Target, a cupin type-2 domain-containing protein from bacteria: MTVGWATFPAGSSPPGHLHPTQEEIIFVTSGNGELVTPEGSVSLKSGTTVYIPIGLHHSTVSHGPGPLEMVTSFSPPVVPGSYEEVDDNKH

Starting nanobody binder, numbered sequentially along the chain: QVQLQESGGGLVQAGGSLRLSCAASGRGLRVVRMGWYRQAPGKERELVATILNEENINYADSVRGRFTIARDNAKNTVYLQMNSLNPEDTAVYYCNAFFIDEDSRYLYAYWGQGTQVTVSS

Computed backbone of the complex, before any changes:
């Protein structure tokens, strides 16, 4: 299992991405935001826990005020070449 | 290929109303979710409202009860009715939309160029 810490600046809407070989659990520690998927969206606030299955394309949006922060957990462990980085879908 | 066209901004006196609209288009893409954000000079961009459908609407606390978001799915257009405006609502308002490519199942996020709303006292 790989565990990380992610911070999303207020008002950010990063490009979508997916994890081709890992499932992910996120636990929101602070801030307000939204997880957007092809099927809809889920509100994110302190205490929210979300399971993201392998291969689900998603985007994490920070609504502000302040940054959206979370603990991320990946299973199996993240190794070089085992995940796709943030997509290049900039506007 | 993707276009977000915003309209309805302008100058209005305090207590007045404005209606913003944003039409989204993109060949081969379906709009999943639309929303409005705003940014005043020297401040962070903040949420105003988001809409997935009529049962999934979110408002920032500062606008709840004064602003109403609505979506016309046939036209892929989101509206923001802004009532009881005050000078603190002065900002550039940005339309935001998430699209899905049905073939790849990839999500794309797009932002409009912004429309200025100025509320005079």
């Amino acid at each position: 299992m790989t565990v990380g810490w992610a911070t999303f600046p207020a008002g950010s809407s990063p490009p979508g991405h997916l994890h081709p070989t890992q499932e992910e659990i996120i636990f929101v520690t602070s801030g307000n935001g939204e997880l957007v998927t092809p099927e809809g969206s889920v509100s994110l606030k302190s205490g929210t826990t979300v399971y993201i299955p392998i291969g689900l394309h998603h985007s994490t949006v920070s609504h502000g005020p302040g940054p959206l922060e979370m603990v991320t957990s990946f299973s199996p462990p993240v190794v070089p070449g085992s995940y796709e980085e943030v997509d290049d879908n900039k506007h | 290929q993707v276009q977000l066209q915003e309209s309805g901004g302008g100058l209005v006196q305090a207590g007045g109303s404005l209606r913003l609209s944003c039409a989204a288009s993109g060949r081969g893409l379906r709009v999943v979710r639309m929303g409005w954000y705003r940014q005043a000079p020297g401040k962070e961009r903040e949420l105003v409202a988001t809409i997935l459908n009529e049962e999934n609407i979110n408002y920032a606390d500062s606008v709840r009860g004064r602003f109403t978001i609505a979506r016309d799915n046939a036209k892929n257009t989101v509206y923001l009715q802004m009532n009881s405006l005050n000078p603190e609502d002065t900002a550039v308002y940005y339309c935001n939309a998430f699209f899905i490519d049905e073939d790849s199942r990839y999500l794309y996020a797009y932002w409009g160029q912004g429309t200025q709303v100025t509320v005079s006292s």

All structures and binding effects here are computed estimates that only experiments could confirm.

## Design 1

Q: Does the binder gain or lose affinity with T50->S and E54->R in CDR2 and Y106->D in CDR3?

A: It gains predicted affinity and becomes the incumbent. Binder S50 hydrogen-bonds to target E34, which T50 only grazed. Binder D106 trades tyrosine's packing against target L18 and H57 for a hydrogen bond to H57. Position 54 makes no steady contact either way. The new bonds may help, but no mutation is isolated.

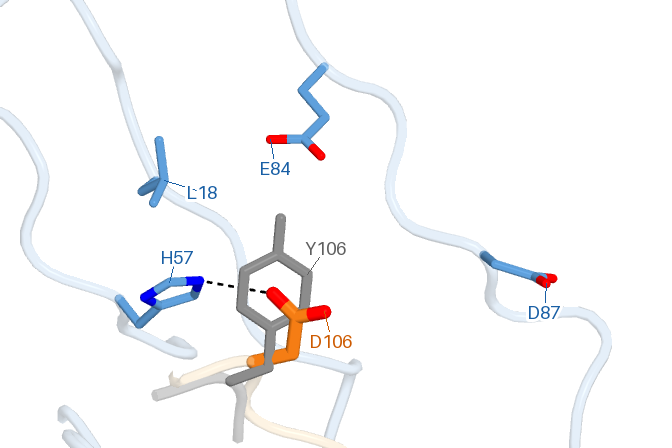
Y106->D, with the old side chain gray, the new one orange, and target L18, H57, E84 and D87 blue. Dashes in these pictures mark polar contacts in a single prediction; a bond that most other predictions lack is treated as absent in the text.

## Design 2

Q: What would you expect from S104->G, L107->Y and Y110->W in the binder's CDR3?

A: Expect much weaker binding, so the incumbent stays. Binder L107 pairs its backbone with target G16 and rests against G16, V36, T37 and H58, whereas the other two positions hardly reach the target. That makes L107->Y the main suspect, though the variant cannot be placed reliably.

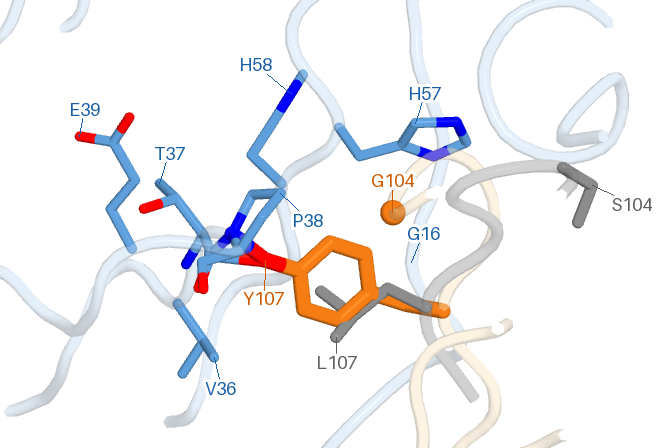
L107->Y and S104->G near target G16, V36, T37, H57 and H58.

## Design 3

Q: Statement: D106->F in the binder would impair recognition. True?

A: True, predicted recognition falls sharply. Phenylalanine cannot make aspartate's side-chain hydrogen bond to target H57, and no dependable pose emerges. Since the starting tyrosine is tolerated, the trouble may be the missing polar group more than the ring.

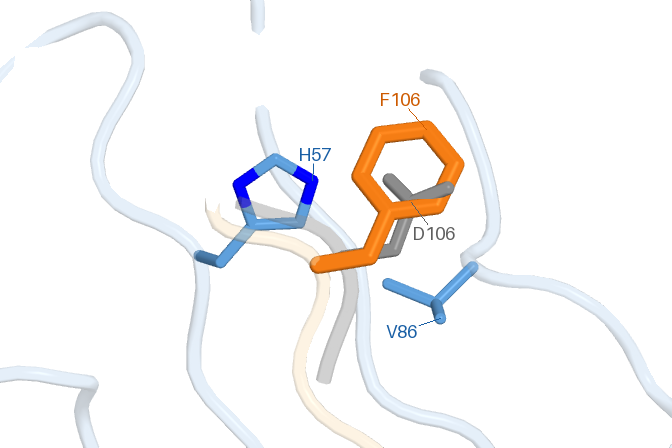
D106->F near target H57 and V86.

## Design 4

Q: Can you tell whether L107->G in the binder damages the interface?

A: Yes, predicted binding suffers badly, and the binder finds no convincing position. Glycine removes the side chain that lies against target V36, T37 and H58, and may loosen the backbone bonded to G16. This lone mutation suggests that leucine anchors CDR3.

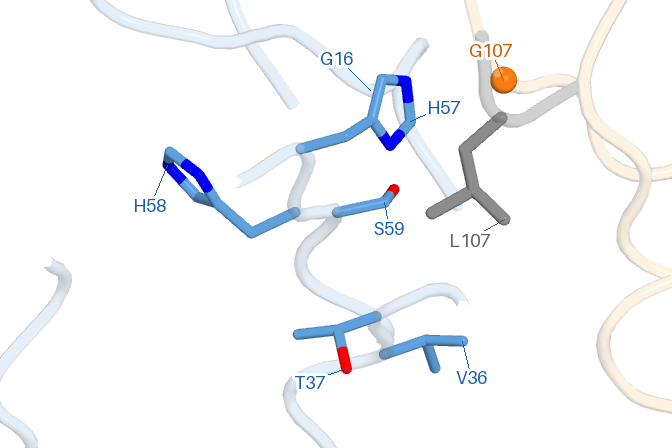
L107->G among target G16, V36, T37 and H58.

## Design 5

Q: Assume the binder receives R30->L in CDR1, L52->I in CDR2 and R105->Y in CDR3. Is binding predicted to drop?

A: Yes, it is predicted to drop steeply, with no trustworthy pose. In the incumbent, R105 forms a salt bridge with target E39, L52 rests on target G40, and R30 brushes target P38. Removing positive charge near E39 may hurt, but the effects cannot be separated.

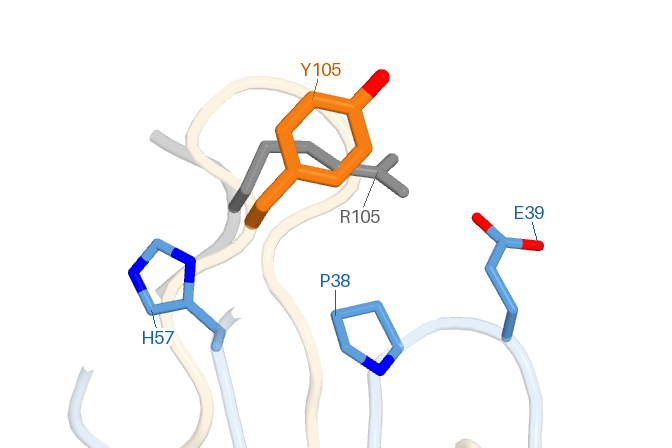
R105->Y laid onto the incumbent's pose, near target P38, E39 and H57.

## Design 6

Q: Tell me whether the binder gains or loses affinity with R30->Y, L107->G and Y110->V.

A: It loses a great deal of predicted affinity, and its placement is uncertain. Binder R30 and Y110 have only glancing contacts to give up. L107->G is already very costly alone, so it could account for the whole result.

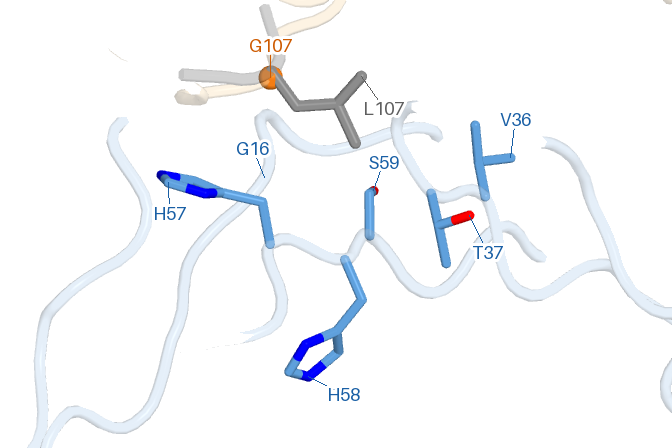
L107->G laid onto the incumbent's pose, near target G16, V36, T37 and H58.

## Design 7

Q: What would you expect from I100->F in the binder's CDR3?

A: Expect stronger binding; this is the new incumbent. Both side chains lie against target P38, but a flat aromatic face probably suits the proline ring better. Binder V32 now meets P38 too, and binder R30 bonds to its backbone and pairs with target E39. Binder D106 loses its bond to target H57, so that bond appears dispensable.

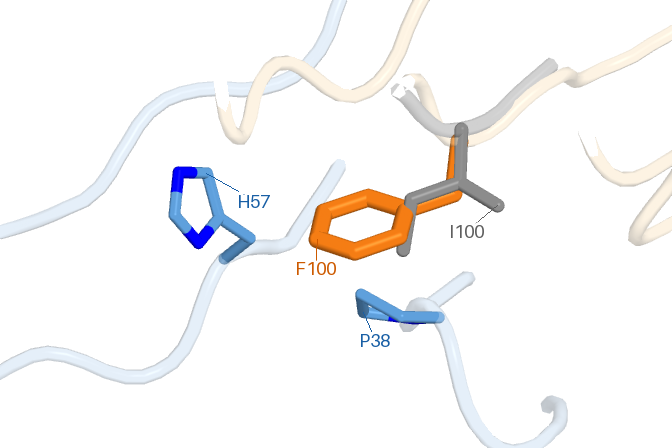
I100->F beside target P38 and H57.

## Design 8

Q: Statement: E102->R, S104->T and Y108->H in the binder's CDR3 would impair recognition. True?

A: Not true; predicted recognition stays about level, and the incumbent is kept. None of these positions holds a steady target contact before or after, which may explain why even a charge reversal matters little.

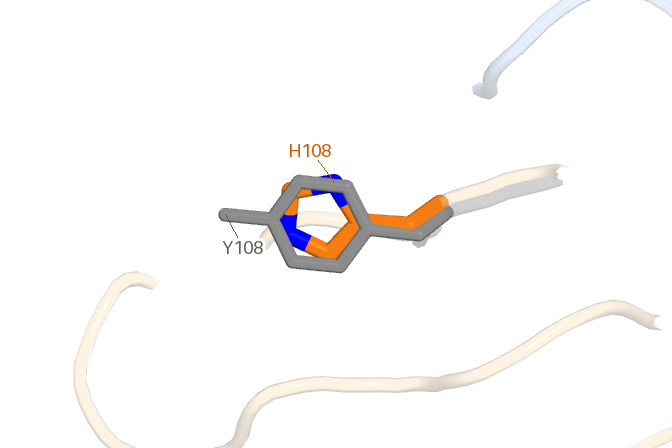
Y108->H, with no target residue close enough to draw.

## Design 9

Q: Can you tell whether S50->R, L52->D and A109->P in the binder damage the interface?

A: Yes, modelled binding suffers severely, leaving no reliable pose. Binder S50 had bonded to target E34, and A109 in CDR3 had skimmed target S13 to P15. L52->D replaces a hydrophobic contact on target G40 with a negative charge near E39, so repulsion is a plausible but unproven cause.

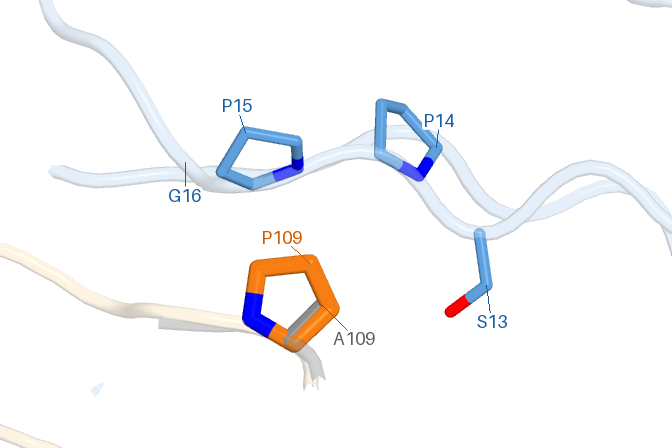
A109->P laid onto the incumbent's pose, near target S13 to G16.

## Design 10

Q: Assume the binder receives R33->Y, S50->T and A109->P. Is binding predicted to drop?

A: Yes, a large drop is predicted, and the pose changes. Target E34 loses both its salt bridge with binder R33 in CDR1 and its hydrogen bond with binder S50. The new Y33 lies along target S12 to P15, while binder P109 shifts toward target T7 and P9. The bonds to E34 may therefore help orient the binder.

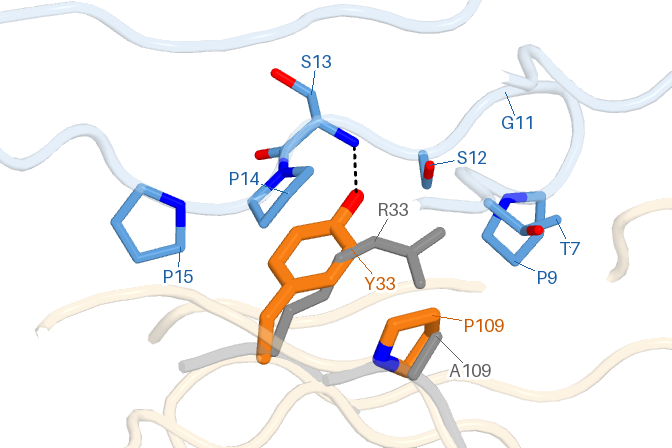
R33->Y and A109->P near target T7, P9 and S12 to P15, with the old binder laid onto the new pose.

## Design 11

Q: Does the binder gain or lose affinity with S104->T, Y108->H and A109->P?

A: It gains predicted affinity, and all three mutations enter the incumbent. Binder P109 settles against target S13, P14 and P15, which alanine only skimmed, and binder H108 reaches P15. T104 still has no steady contact. The other two mutations bring no gain alongside E102->R in design 8, so proline is the likeliest contributor, perhaps by stiffening CDR3.

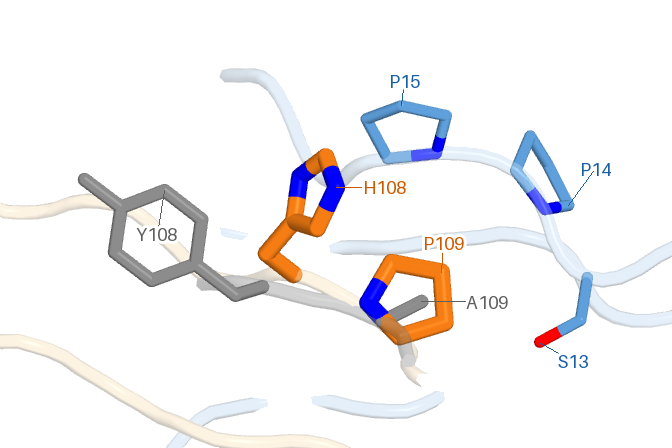
A109->P and Y108->H beside target S13, P14 and P15.

## Design 12

Q: What would you expect from S50->G in the binder?

A: Expect weaker binding, so serine stays. Glycine has no hydroxyl to offer target E34. Binder R45 and N56 also lose bonds to the backbones of target G11 and S41, respectively, and renewed contact between binder Y37 and target H63 apparently does not compensate.

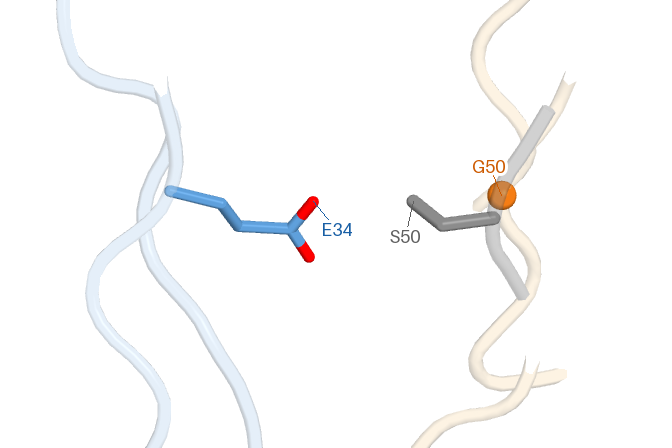
S50->G beside target E34.

## Design 13

Q: Statement: S50->R, L52->F and F100->W in the binder would impair recognition. True?

A: Not true; predicted recognition improves, giving a new incumbent. Binder R50 replaces serine's hydrogen bond to target E34 with a salt bridge and also bonds to target S43. Binder F52 covers target E39 as well as G40, and W100 keeps phenylalanine's contacts with target P38 and H57. No mutation can claim the gain alone, but with R50 and P109 both accommodated, L52->D looks more suspect in design 9.

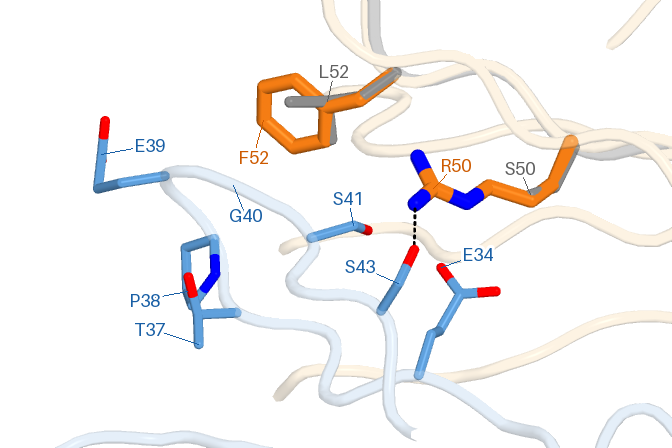
L52->F and S50->R near target E34, E39, G40 and S43.

## Design 14

Q: Can you tell whether R30->P, R50->L and L107->A in the binder damage the interface?

A: Yes, computed binding suffers greatly, with no credible pose. The mutations remove salt bridges to target E39 and E34 and shorten the side chain resting on target G16, T37 and H58. Any of these losses could matter.

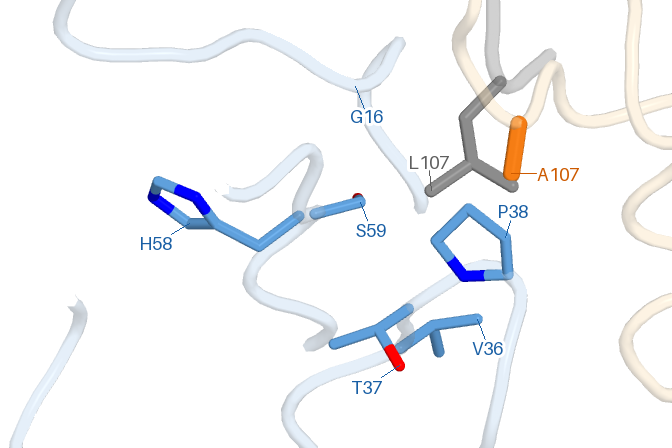
L107->A laid onto the incumbent's pose, near target G16, T37 and H58.

## Design 15

Q: Assume the binder receives R30->K, F98->Y and R105->L. Is binding predicted to drop?

A: Yes, it is predicted to drop. Despite its charge, binder K30 loses arginine's bonds to target P38 and E39, and binder L105 loses a backbone hydrogen bond with target H57. Binder Y98 in CDR3 keeps its packing on target V36, S59 and V61 and adds hydrogen bonds to S13, P14 and S59, without rescuing the design.

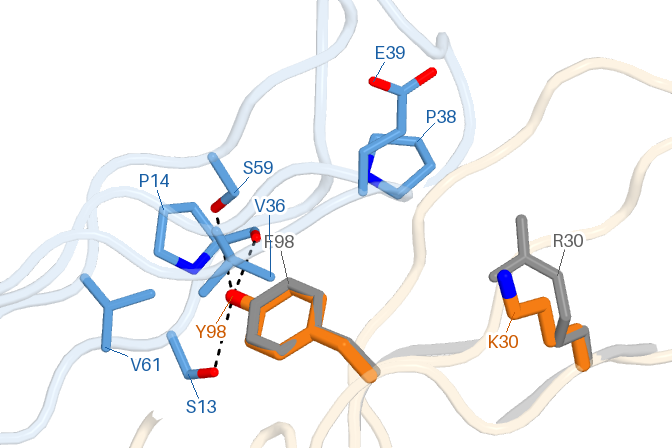
F98->Y and R30->K near target S13, P14, P38, E39 and S59.

## Design 16

Q: Tell me whether the binder gains or loses affinity with V32->P in CDR1 and N96->E and F98->Y in CDR3.

A: It loses predicted affinity. Binder P32 keeps valine's contact with target P38, E96 gains a hydrogen bond to target S13, and Y98 again adds polar contacts. Binder Y37 and W111 let go of target H63 and S13, respectively. The contacts do not clearly explain the loss, though burying polar groups may cost more than their bonds return.

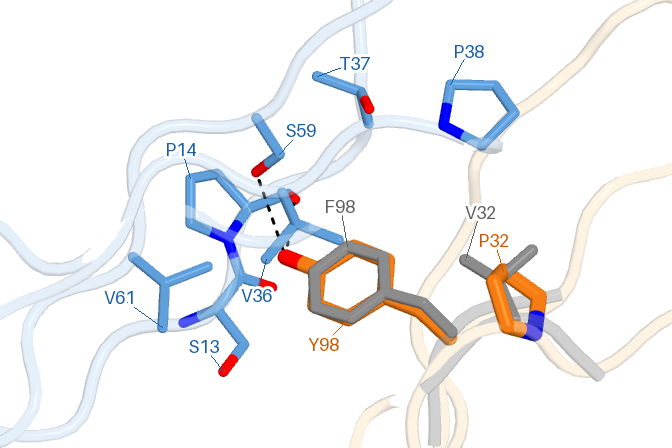
F98->Y and V32->P near target S13, V36, P38, S59 and V61.

## Design 17

Q: What would you expect from N58->L, F98->Y and L107->P in the binder?

A: Expect far weaker binding and no settled pose, so the incumbent stands. Binder N58 in CDR2 had only brushed target S43 and H63. Proline at 107 lacks both leucine's reach and a backbone NH, so it may disrupt the pairing with target G16, though the other mutations could contribute.

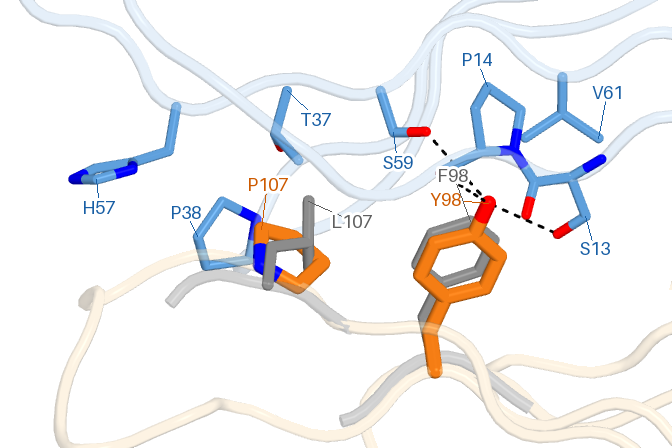
L107->P and F98->Y near target S13, T37, H57, S59 and V61.

## What this target wants

Design 13 is the best overall, with predicted binding far better than that of the starting nanobody. It carries T50->R, L52->F, E54->R, I100->W, S104->T, Y106->D, Y108->H and A109->P.

Final binder: QVQLQESGGGLVQAGGSLRLSCAASGRGLRVVRMGWYRQAPGKERELVARIFNRENINYADSVRGRFTIARDNAKNTVYLQMNSLNPEDTAVYYCNAFFWDEDTRDLHPYWGQGTQVTVSS

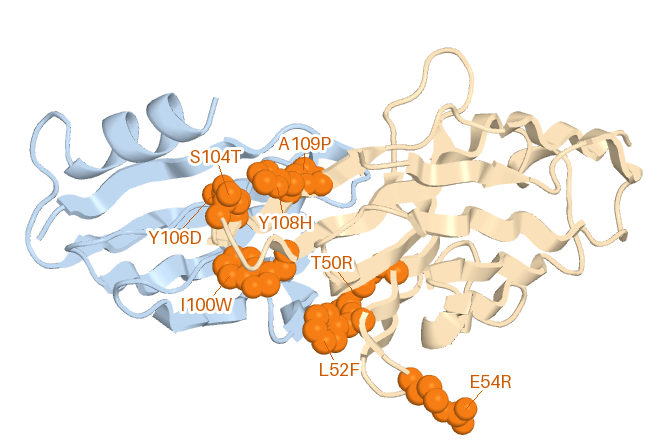
The final complex, with the target pale blue, the binder pale orange and side chains that differ from the start as orange spheres.

The predictions favor a CDR3 that packs closely: L107 against target G16, T37 and H58, an aromatic residue at 100 on target P38, F98 over target V36, S59 and V61, and P109 along target S13 to P15. Single mutations support the choices at 107 and 100, while the others rest on combined changes.

They also favor hydrogen-bond donors and positive charge facing the target's glutamates, with binder R33 and R50 at E34 and binder R30 at E39. Binder F52 covers target E39 and G40, R105 bonds to target H57, and framework Y37, R45 and L47 hold the area around target G11 and H63.

The predictions argue against glycine at binder 107 or 50 and phenylalanine at 106. Less directly, they disfavor other replacements of L107, an acid at 52, tyrosine at 98 and removal of the interface arginines.